# Fitting a nanobody to a RelE/StbE family toxin

A surface that mixes hydrophobic side chains with charged ones poses a chemical problem: a binder must cover the greasy parts while leaving the charges either paired or in water. Here that surface was formed by helices and strands of a bacterial type II toxin-antitoxin mRNA interferase toxin of the RelE/StbE family.

Target sequence: MLKIRYSSRFKKDFKAIVKRGYDVKLLEEVLNLLVQEKVLPQKYLDHPLTGNYAGHRECHITPDWLLIYKIEGDILILSLTRTGTHSDLY

Starting nanobody: QVQLQESGGGLVQAGGSLRLSCAASGSISSDQPLGWYRQAPGKLRELVAAIIIFDLPVYADSVKGRFTISRDNAKNTVYLQMNSLKAEDTAVYYCNANDYDSNKDDDYWGQGTQVTVSS

Modelled complex:
């Protein structure tokens, strides 16, 4: 099982989505799958990123709610990088 | 430095309940990951449950629905309520505090508390 890390920026992103009234149980469900290195169901549209986020992945907690994360399997770390809408992140 | 002290372990019959406590001393941020790991004889230490960012819980599949993790920030204490205990839950339970902002892997561990589930 992976150890979770998150940055100061992720903490700000998380506070913003909570203030908007997003259902954090949906994020909890995705994180429980990711820490166990399970393949995310297709509905989460999980895919790798390039460019500034090379080595990261993105999934859709809901159609408009994104999670950008990185798994470093050799050191057993799940890094939570960003979360929010497409407009927040891009 | 942070010191962690577990309590609440013991012997319980299958189907029973226990509540573990982990008191932290020293400086712990309210958004620092806190959790419980367990280690059975001859097995690797495994995550049981953790509270991450602002009370969001994570559980191992084997305990989901039976165990509940919670935190009392005023007492600087994390709890693990264990219900419907099974023989396979027998292990030493360790409290862990994770330094998520460090490039060094600076984890703090308690000494462990034994949980034994008899049939």
């Amino acid at each position: 099982m992976l150890k979770i890390r998150y940055s100061s920026r992720f903490k700000k992103d998380f506070k913003a989505i909570v203030k908007r009234g997003y259902d954090v149980k949906l994020l909890e469900e995705v994180l429980n799958l990711l820490v166990q290195e399970k393949v995310l169901p297709q509905k989460y549209l999980d895919h790798p990123l390039t460019g500034n986020y090379a080595g990261h992945r993105e999934c859709h907690i809901t159609p408009d709610w994104l999670l950008i994360y990185k798994i470093e399997g050799d050191i057993l770390i799940l890094s939570l990088t960003r979360t929010g809408t497409h407009s927040d992140l891009y | 430095q942070v010191q962690l002290q577990e309590s609440g372990g013991g012997l319980v019959q299958a189907g029973g309940s226990l509540r573990l406590s982990c008191a932290a001393s020293g400086s712990i941020s309210s958004d620092q990951p806190l959790g419980w790991y367990r280690q059975a004889p001859g097995k690797l230490r495994e995550l049981v449950a953790a509270i991450i960012i602002f009370d969001l819980p994570v559980y191992a599949d084997s305990v989901k629905g039976r165990f509940t993790i919670s935190r009392d920030n005023a007492k600087n204490t994390v709890y693990l309520q264990m219900n419907s205990l099974k023989a396979e839950d027998t292990a030493v339970y360790y409290c862990n505090a994770n330094d998520y902002d460090s490039n060094k892997d600076d984890d703090y561990w308690g000494q462990g508390t034994q949980v034994t589930v008899s049939s």

Every structure and binding outcome described here was predicted by computer, not measured. Residues are numbered sequentially along each chain, without an antibody numbering scheme.

In the starting model, the binder's CDR2 residues I53, F54 and L56 gathered around target F14. D31 of CDR1 formed a salt bridge with target K11, and D107 of CDR3 with target K3. This design served as the first lead.

## Step 1: F54Q/N98W

These swaps ranked about level with the current lead, which was retained. Binder F54 had rested on target F14 and K15, whereas Q54 found no lasting partner. In CDR3, N98 had touched target K3, but W98 lay against target Y6, K11, F14 and K15. The nanobody had docked differently, perhaps because tryptophan could cover the patch that phenylalanine had vacated.

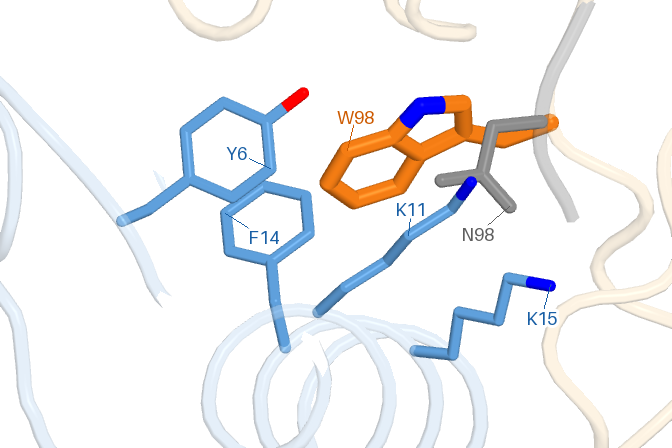
N98W with the old binder laid onto the new pose, showing the old side chain in gray, the new in orange, and target Y6, K11, F14 and K15 in blue. Here and below, any dashes link polar atoms that lie close in one sampled model; the text counts only contacts that most of the models share.

## Step 2: P33L/F54L

This pair ranked lower and was dropped. In the current lead, CDR1 residue P33 met target Y6, and binder F54 met target F14 and K15. The variant could not be placed reliably, so its contacts offered no explanation.

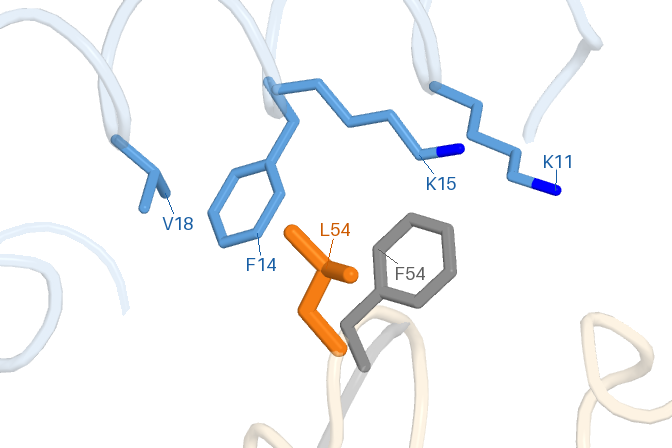
F54L beside target K11, F14, K15 and V18.

## Step 3: F54L/V58R

The variant was inferior by the score and was set aside. Besides removing the same aromatic ring, it replaced binder V58, which sat against target N32, with a long, charged side chain. No dependable pose emerged, and either swap could have been responsible.

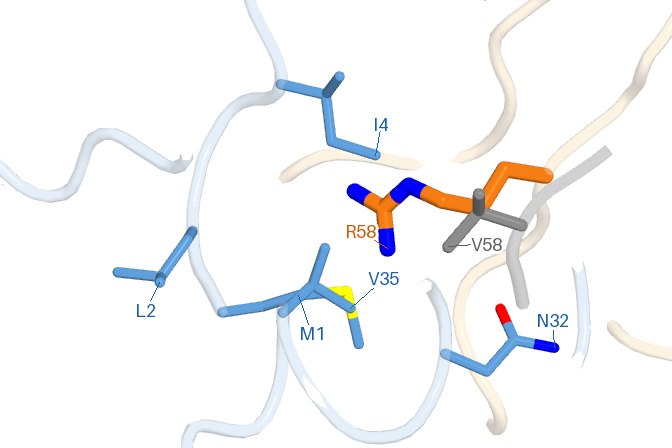
V58R near target M1, L2, I4, N32 and V35.

## Step 4: I52L/F54Y

This combination ranked higher and became the current lead. Binder L52 kept the contact with target I4 and added Y6, while binder Y54 extended from target F14 and K15 to V18. Binder D101 also gained a hydrogen bond to the backbone of target S8. Broader hydrophobic coverage plausibly helped, though neither swap was tested alone.

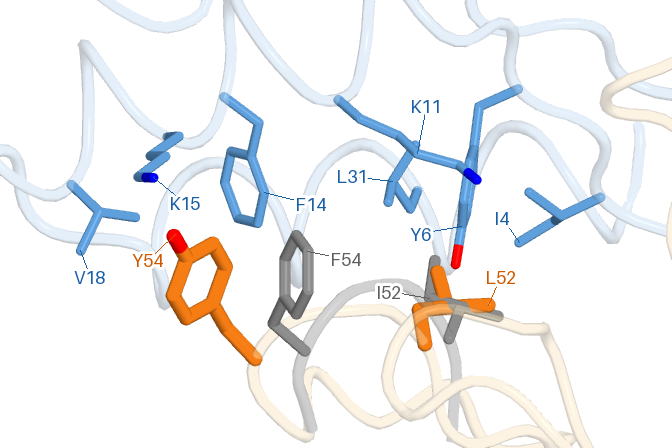
I52L/F54Y among target I4, Y6, F14, K15 and V18.

## Step 5: P33D/Y54L

The design ranked far lower and was discarded. It put a charge where binder P33 had touched target Y6, and removed the ring covering target F14, K15 and V18. Both changes could have been costly, but the pose was too uncertain to tell.

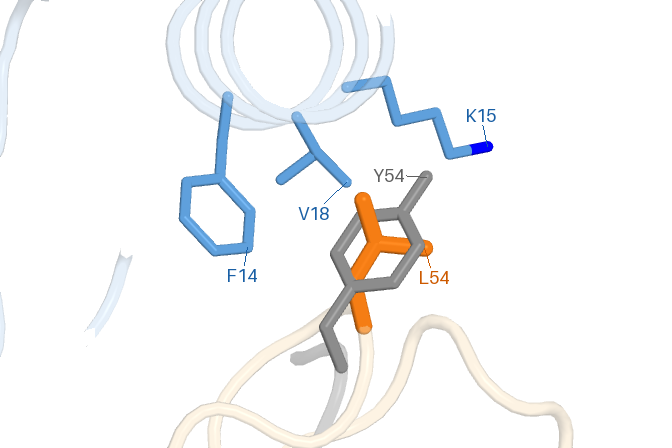
Y54L with target F14, K15 and V18.

## Step 6: D31Y

This single swap proved inferior by the score and was not kept. Binder D31 had made a backbone hydrogen bond to target Y6 and a salt bridge with target K11, whereas Y31 held no persistent contact. Binder Q32 picked up a hydrogen bond to target Y6, but binder V58 lost target V35, and binder D101 lost the backbone of target S8. The small acid probably helped anchor CDR1 beside the lysine.

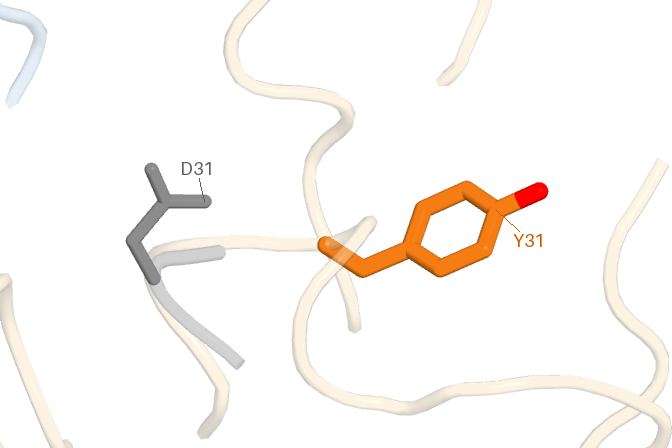
D31Y, with the old binder laid onto the new pose.

## Step 7: P57N/D101Q

The ranking hardly moved, so the current lead stood. Binder P57 had leaned on target E28, and N57 made a backbone hydrogen bond to it. Binder D101 had hydrogen-bonded to target S8 and paired with target K11, while Q101 only grazed that lysine. A gain and a loss may have cancelled.

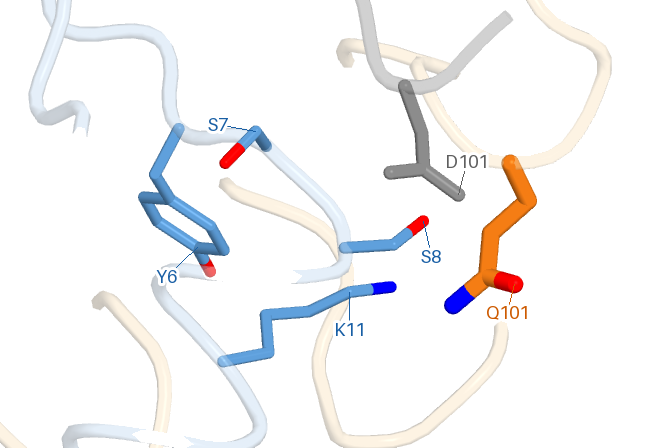
D101Q next to target Y6, S7, S8 and K11.

## Step 8: D31N/D101N

These swaps were far inferior by the score and were rejected. Both binder aspartates had formed salt bridges with target K11, and asparagine preserved their size without their charge. No trustworthy pose remained to inspect, but leaving that lysine with neither acid was a plausible cause.

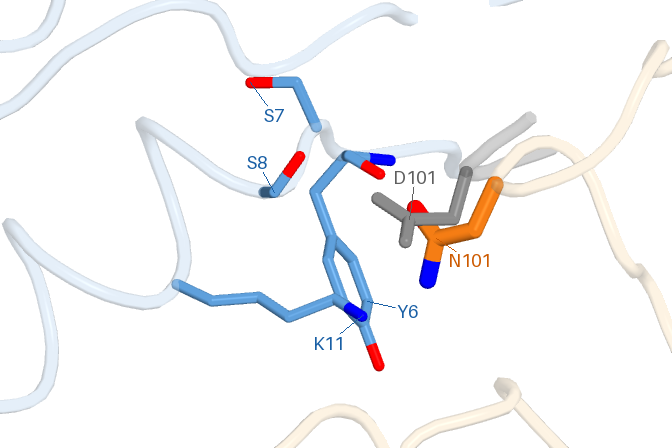
D101N alongside target Y6, S7, S8 and K11.

## Step 9: Y59F/Y100S

The result was comparable to the current lead, and neither swap was adopted. Binder F59 retained the backbone hydrogen bond to target N32, which needed no tyrosine hydroxyl. Binder Y100 had lain against target R5, while S100 touched target Y6 and hydrogen-bonded to its backbone, apparently an even trade.

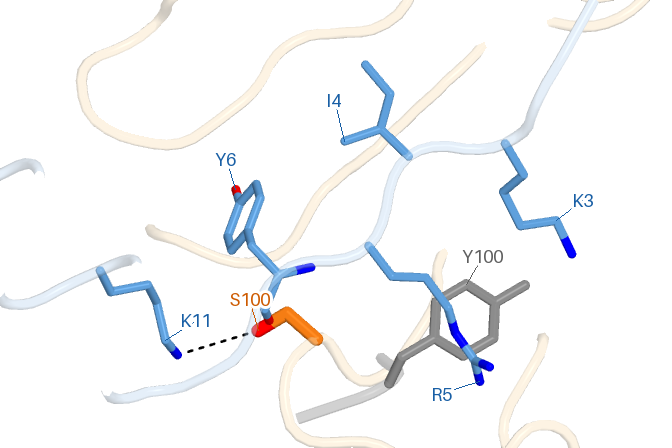
Y100S near target K3, I4, R5, Y6 and K11.

## Step 10: P33I/L52A

This pair ranked far higher and took over as the current lead. Binder I33 reached target I4 as well as Y6, the proline's old partner. Binder L52 had covered both, but A52 merely brushed target I4, so CDR1 seemed to take over packing from CDR2.

Elsewhere, binder P57 gained a backbone hydrogen bond to target N32, and binder V58 reached target M1. Some contacts disappeared, including hydrogen bonds from binder I53 to target Y6 and from binder D61 to target Q36. The contacts alone did not explain so large a gain.

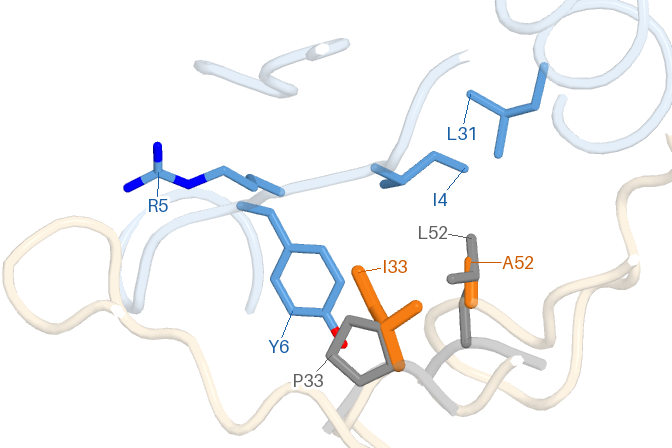
P33I/L52A with target I4, R5, Y6 and L31.

## Step 11: D101R

The charge reversal ranked far lower and was abandoned. Binder D101 had only skimmed target Y6, S7 and S8 in the current lead, so lost contacts explained little. Arginine may have been too bulky or been repelled by nearby target K11, although no reliable pose was available to check.

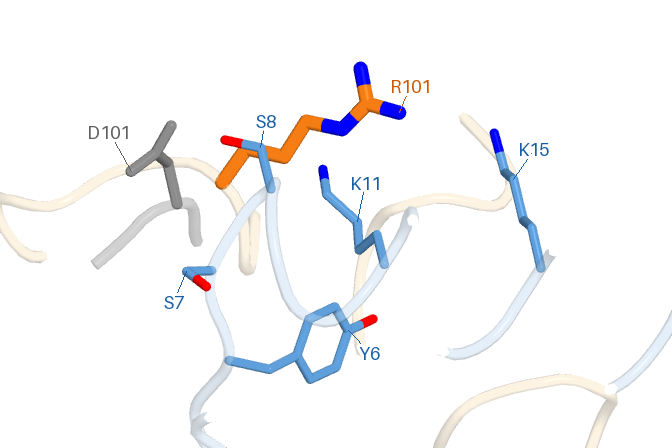
D101R laid onto the earlier design's pose, with target Y6, S7, S8, K11 and K15.

## Step 12: P57T

Threonine was far superior by the score, and this design became the current lead. Binder T57 kept the backbone hydrogen bond to target N32 and replaced simple packing against target E28 with backbone and side-chain hydrogen bonds. Binder I53 regained its backbone bond to target Y6 and shifted from target K11 to K15, while binder A52 settled against target Y6.

Unlike proline, threonine offers both a backbone NH and a hydroxyl. Because N57 had made a backbone bond without a net gain, the hydroxyl may have mattered, though that earlier design differed elsewhere too.

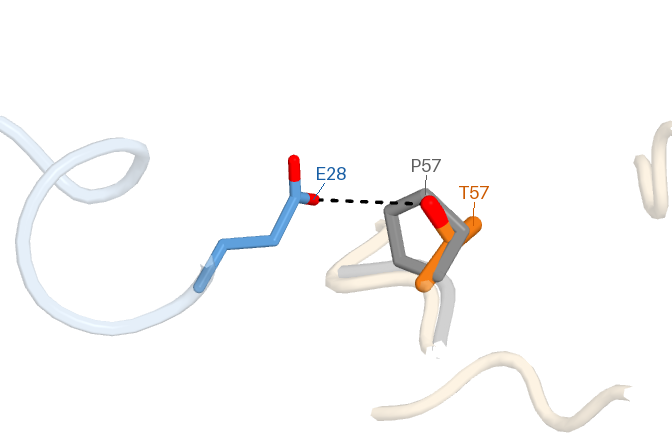
P57T beside target E28.

## Step 13: A52W/Y54K

This variant ranked lower and was not carried forward. Binder W52 spread beyond target Y6 to I4, F10, L31 and L80, while binder K54 kept target F14 and V18 but lost K15 and V24. The backbone bond from binder I53 to target Y6 vanished, as did the side-chain bond from binder T57 to target E28. Tryptophan may have displaced the loop, or lysine may have suited the neighborhood of target K15 poorly.

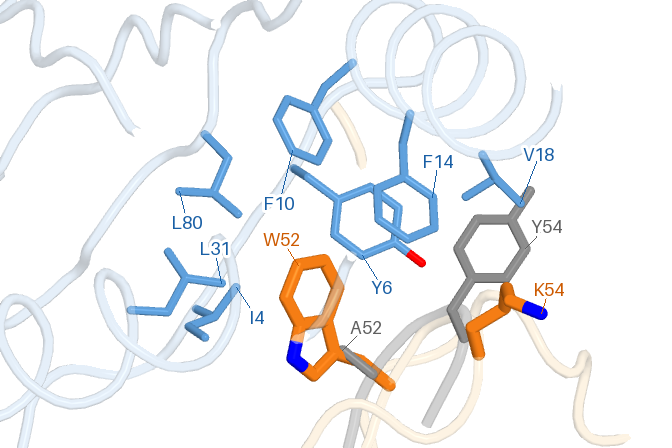
A52W/Y54K among target I4, Y6, F10, F14, V18, L31 and L80.

## Step 14: A52L/D105W

The score was essentially unchanged, leaving the current lead in place. Binder L52 added target I4 to alanine's contact with Y6, and binder W105 reached target R5 where aspartate had lacked a stable partner. The extra packing brought no evident benefit.

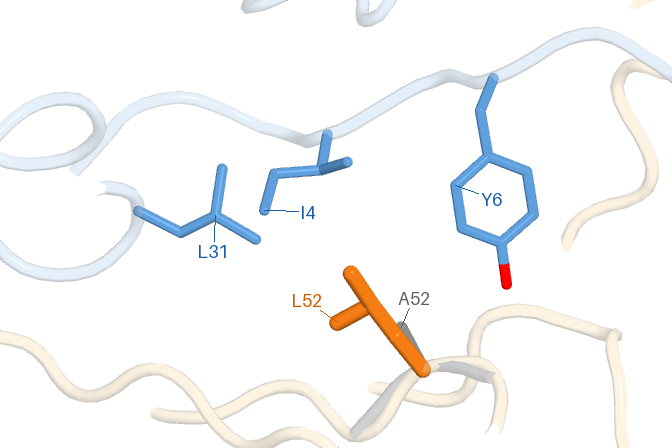
A52L next to target I4, Y6 and L31.

## Step 15: I53M/V58T

These swaps roughly tied with the current lead and were left out. Binder M53 preserved isoleucine's contacts and added target K11. The more polar binder T58 held target L31, N32 and V35 but let go of M1 and I4. Binder L56 gained target L27 and L31, possibly compensating.

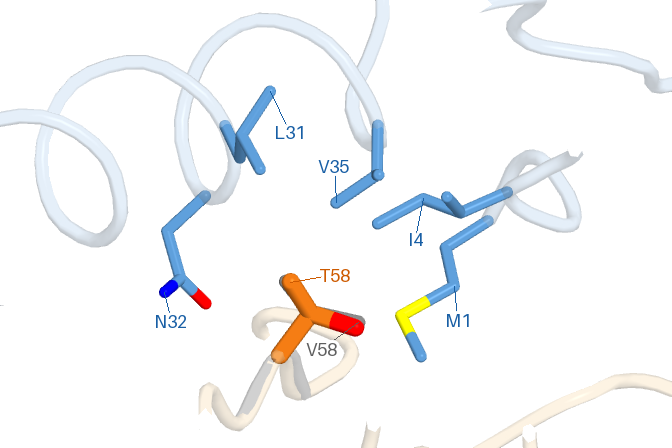
V58T with target M1, I4, L31, N32 and V35.

## Step 16: N98E

Glutamate ranked about the same, and the current lead stayed. Binder N98 had scarcely reached target K3 and I4, whereas E98 formed a salt bridge with K3. Binder D107 already paired with that lysine, so another acid may have added little.

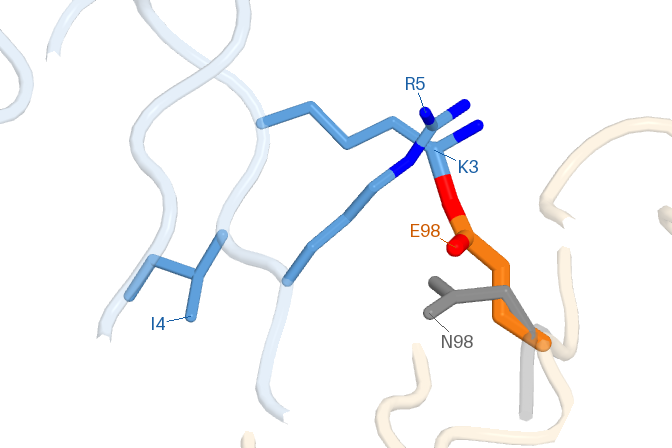
N98E near target K3, I4 and R5.

## What this target wants from a binder

The best design came from step 12. It carried P33I/I52A/F54Y/P57T and ranked far higher than the start, with a confidently predicted interface.

Final sequence: QVQLQESGGGLVQAGGSLRLSCAASGSISSDQILGWYRQAPGKLRELVAAIAIYDLTVYADSVKGRFTISRDNAKNTVYLQMNSLKAEDTAVYYCNANDYDSNKDDDYWGQGTQVTVSS

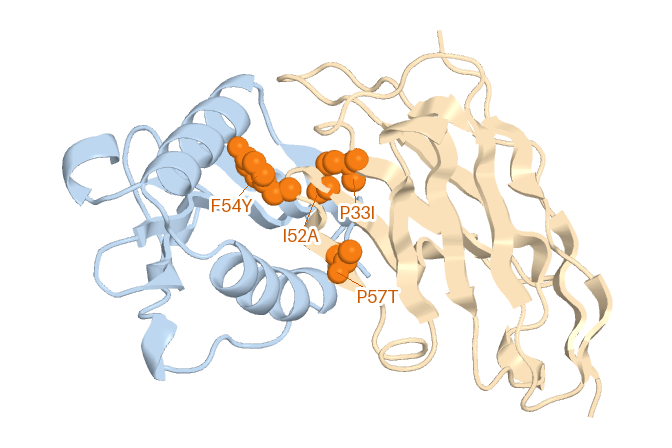
The whole final complex, with the target pale blue, the binder pale orange, and side chains that differ from the start as orange spheres.

The predictions favored an interface carried mainly by CDR2. Hydrophobic binder residues at 53 and 56 and an aromatic at 54 surrounded target F14, binder V58 lay by target L31 and V35, and binder T57 hydrogen-bonded to target E28 and N32. Over target I4 and Y6, the favored arrangement was isoleucine at binder position 33 with alanine or leucine at 52. Around this core, binder acids D31, D61 and D107 paired with target K11, K38 and K3 respectively, and binder D101 hydrogen-bonded to target S8.

The predictions disfavored tyrosine at binder position 31, arginine at 101, and neutralizing both acids together. Designs with leucine at 54 or with A52W/Y54K also ranked lower, although those swaps were never isolated. Added contacts alone did not reliably improve predicted binding.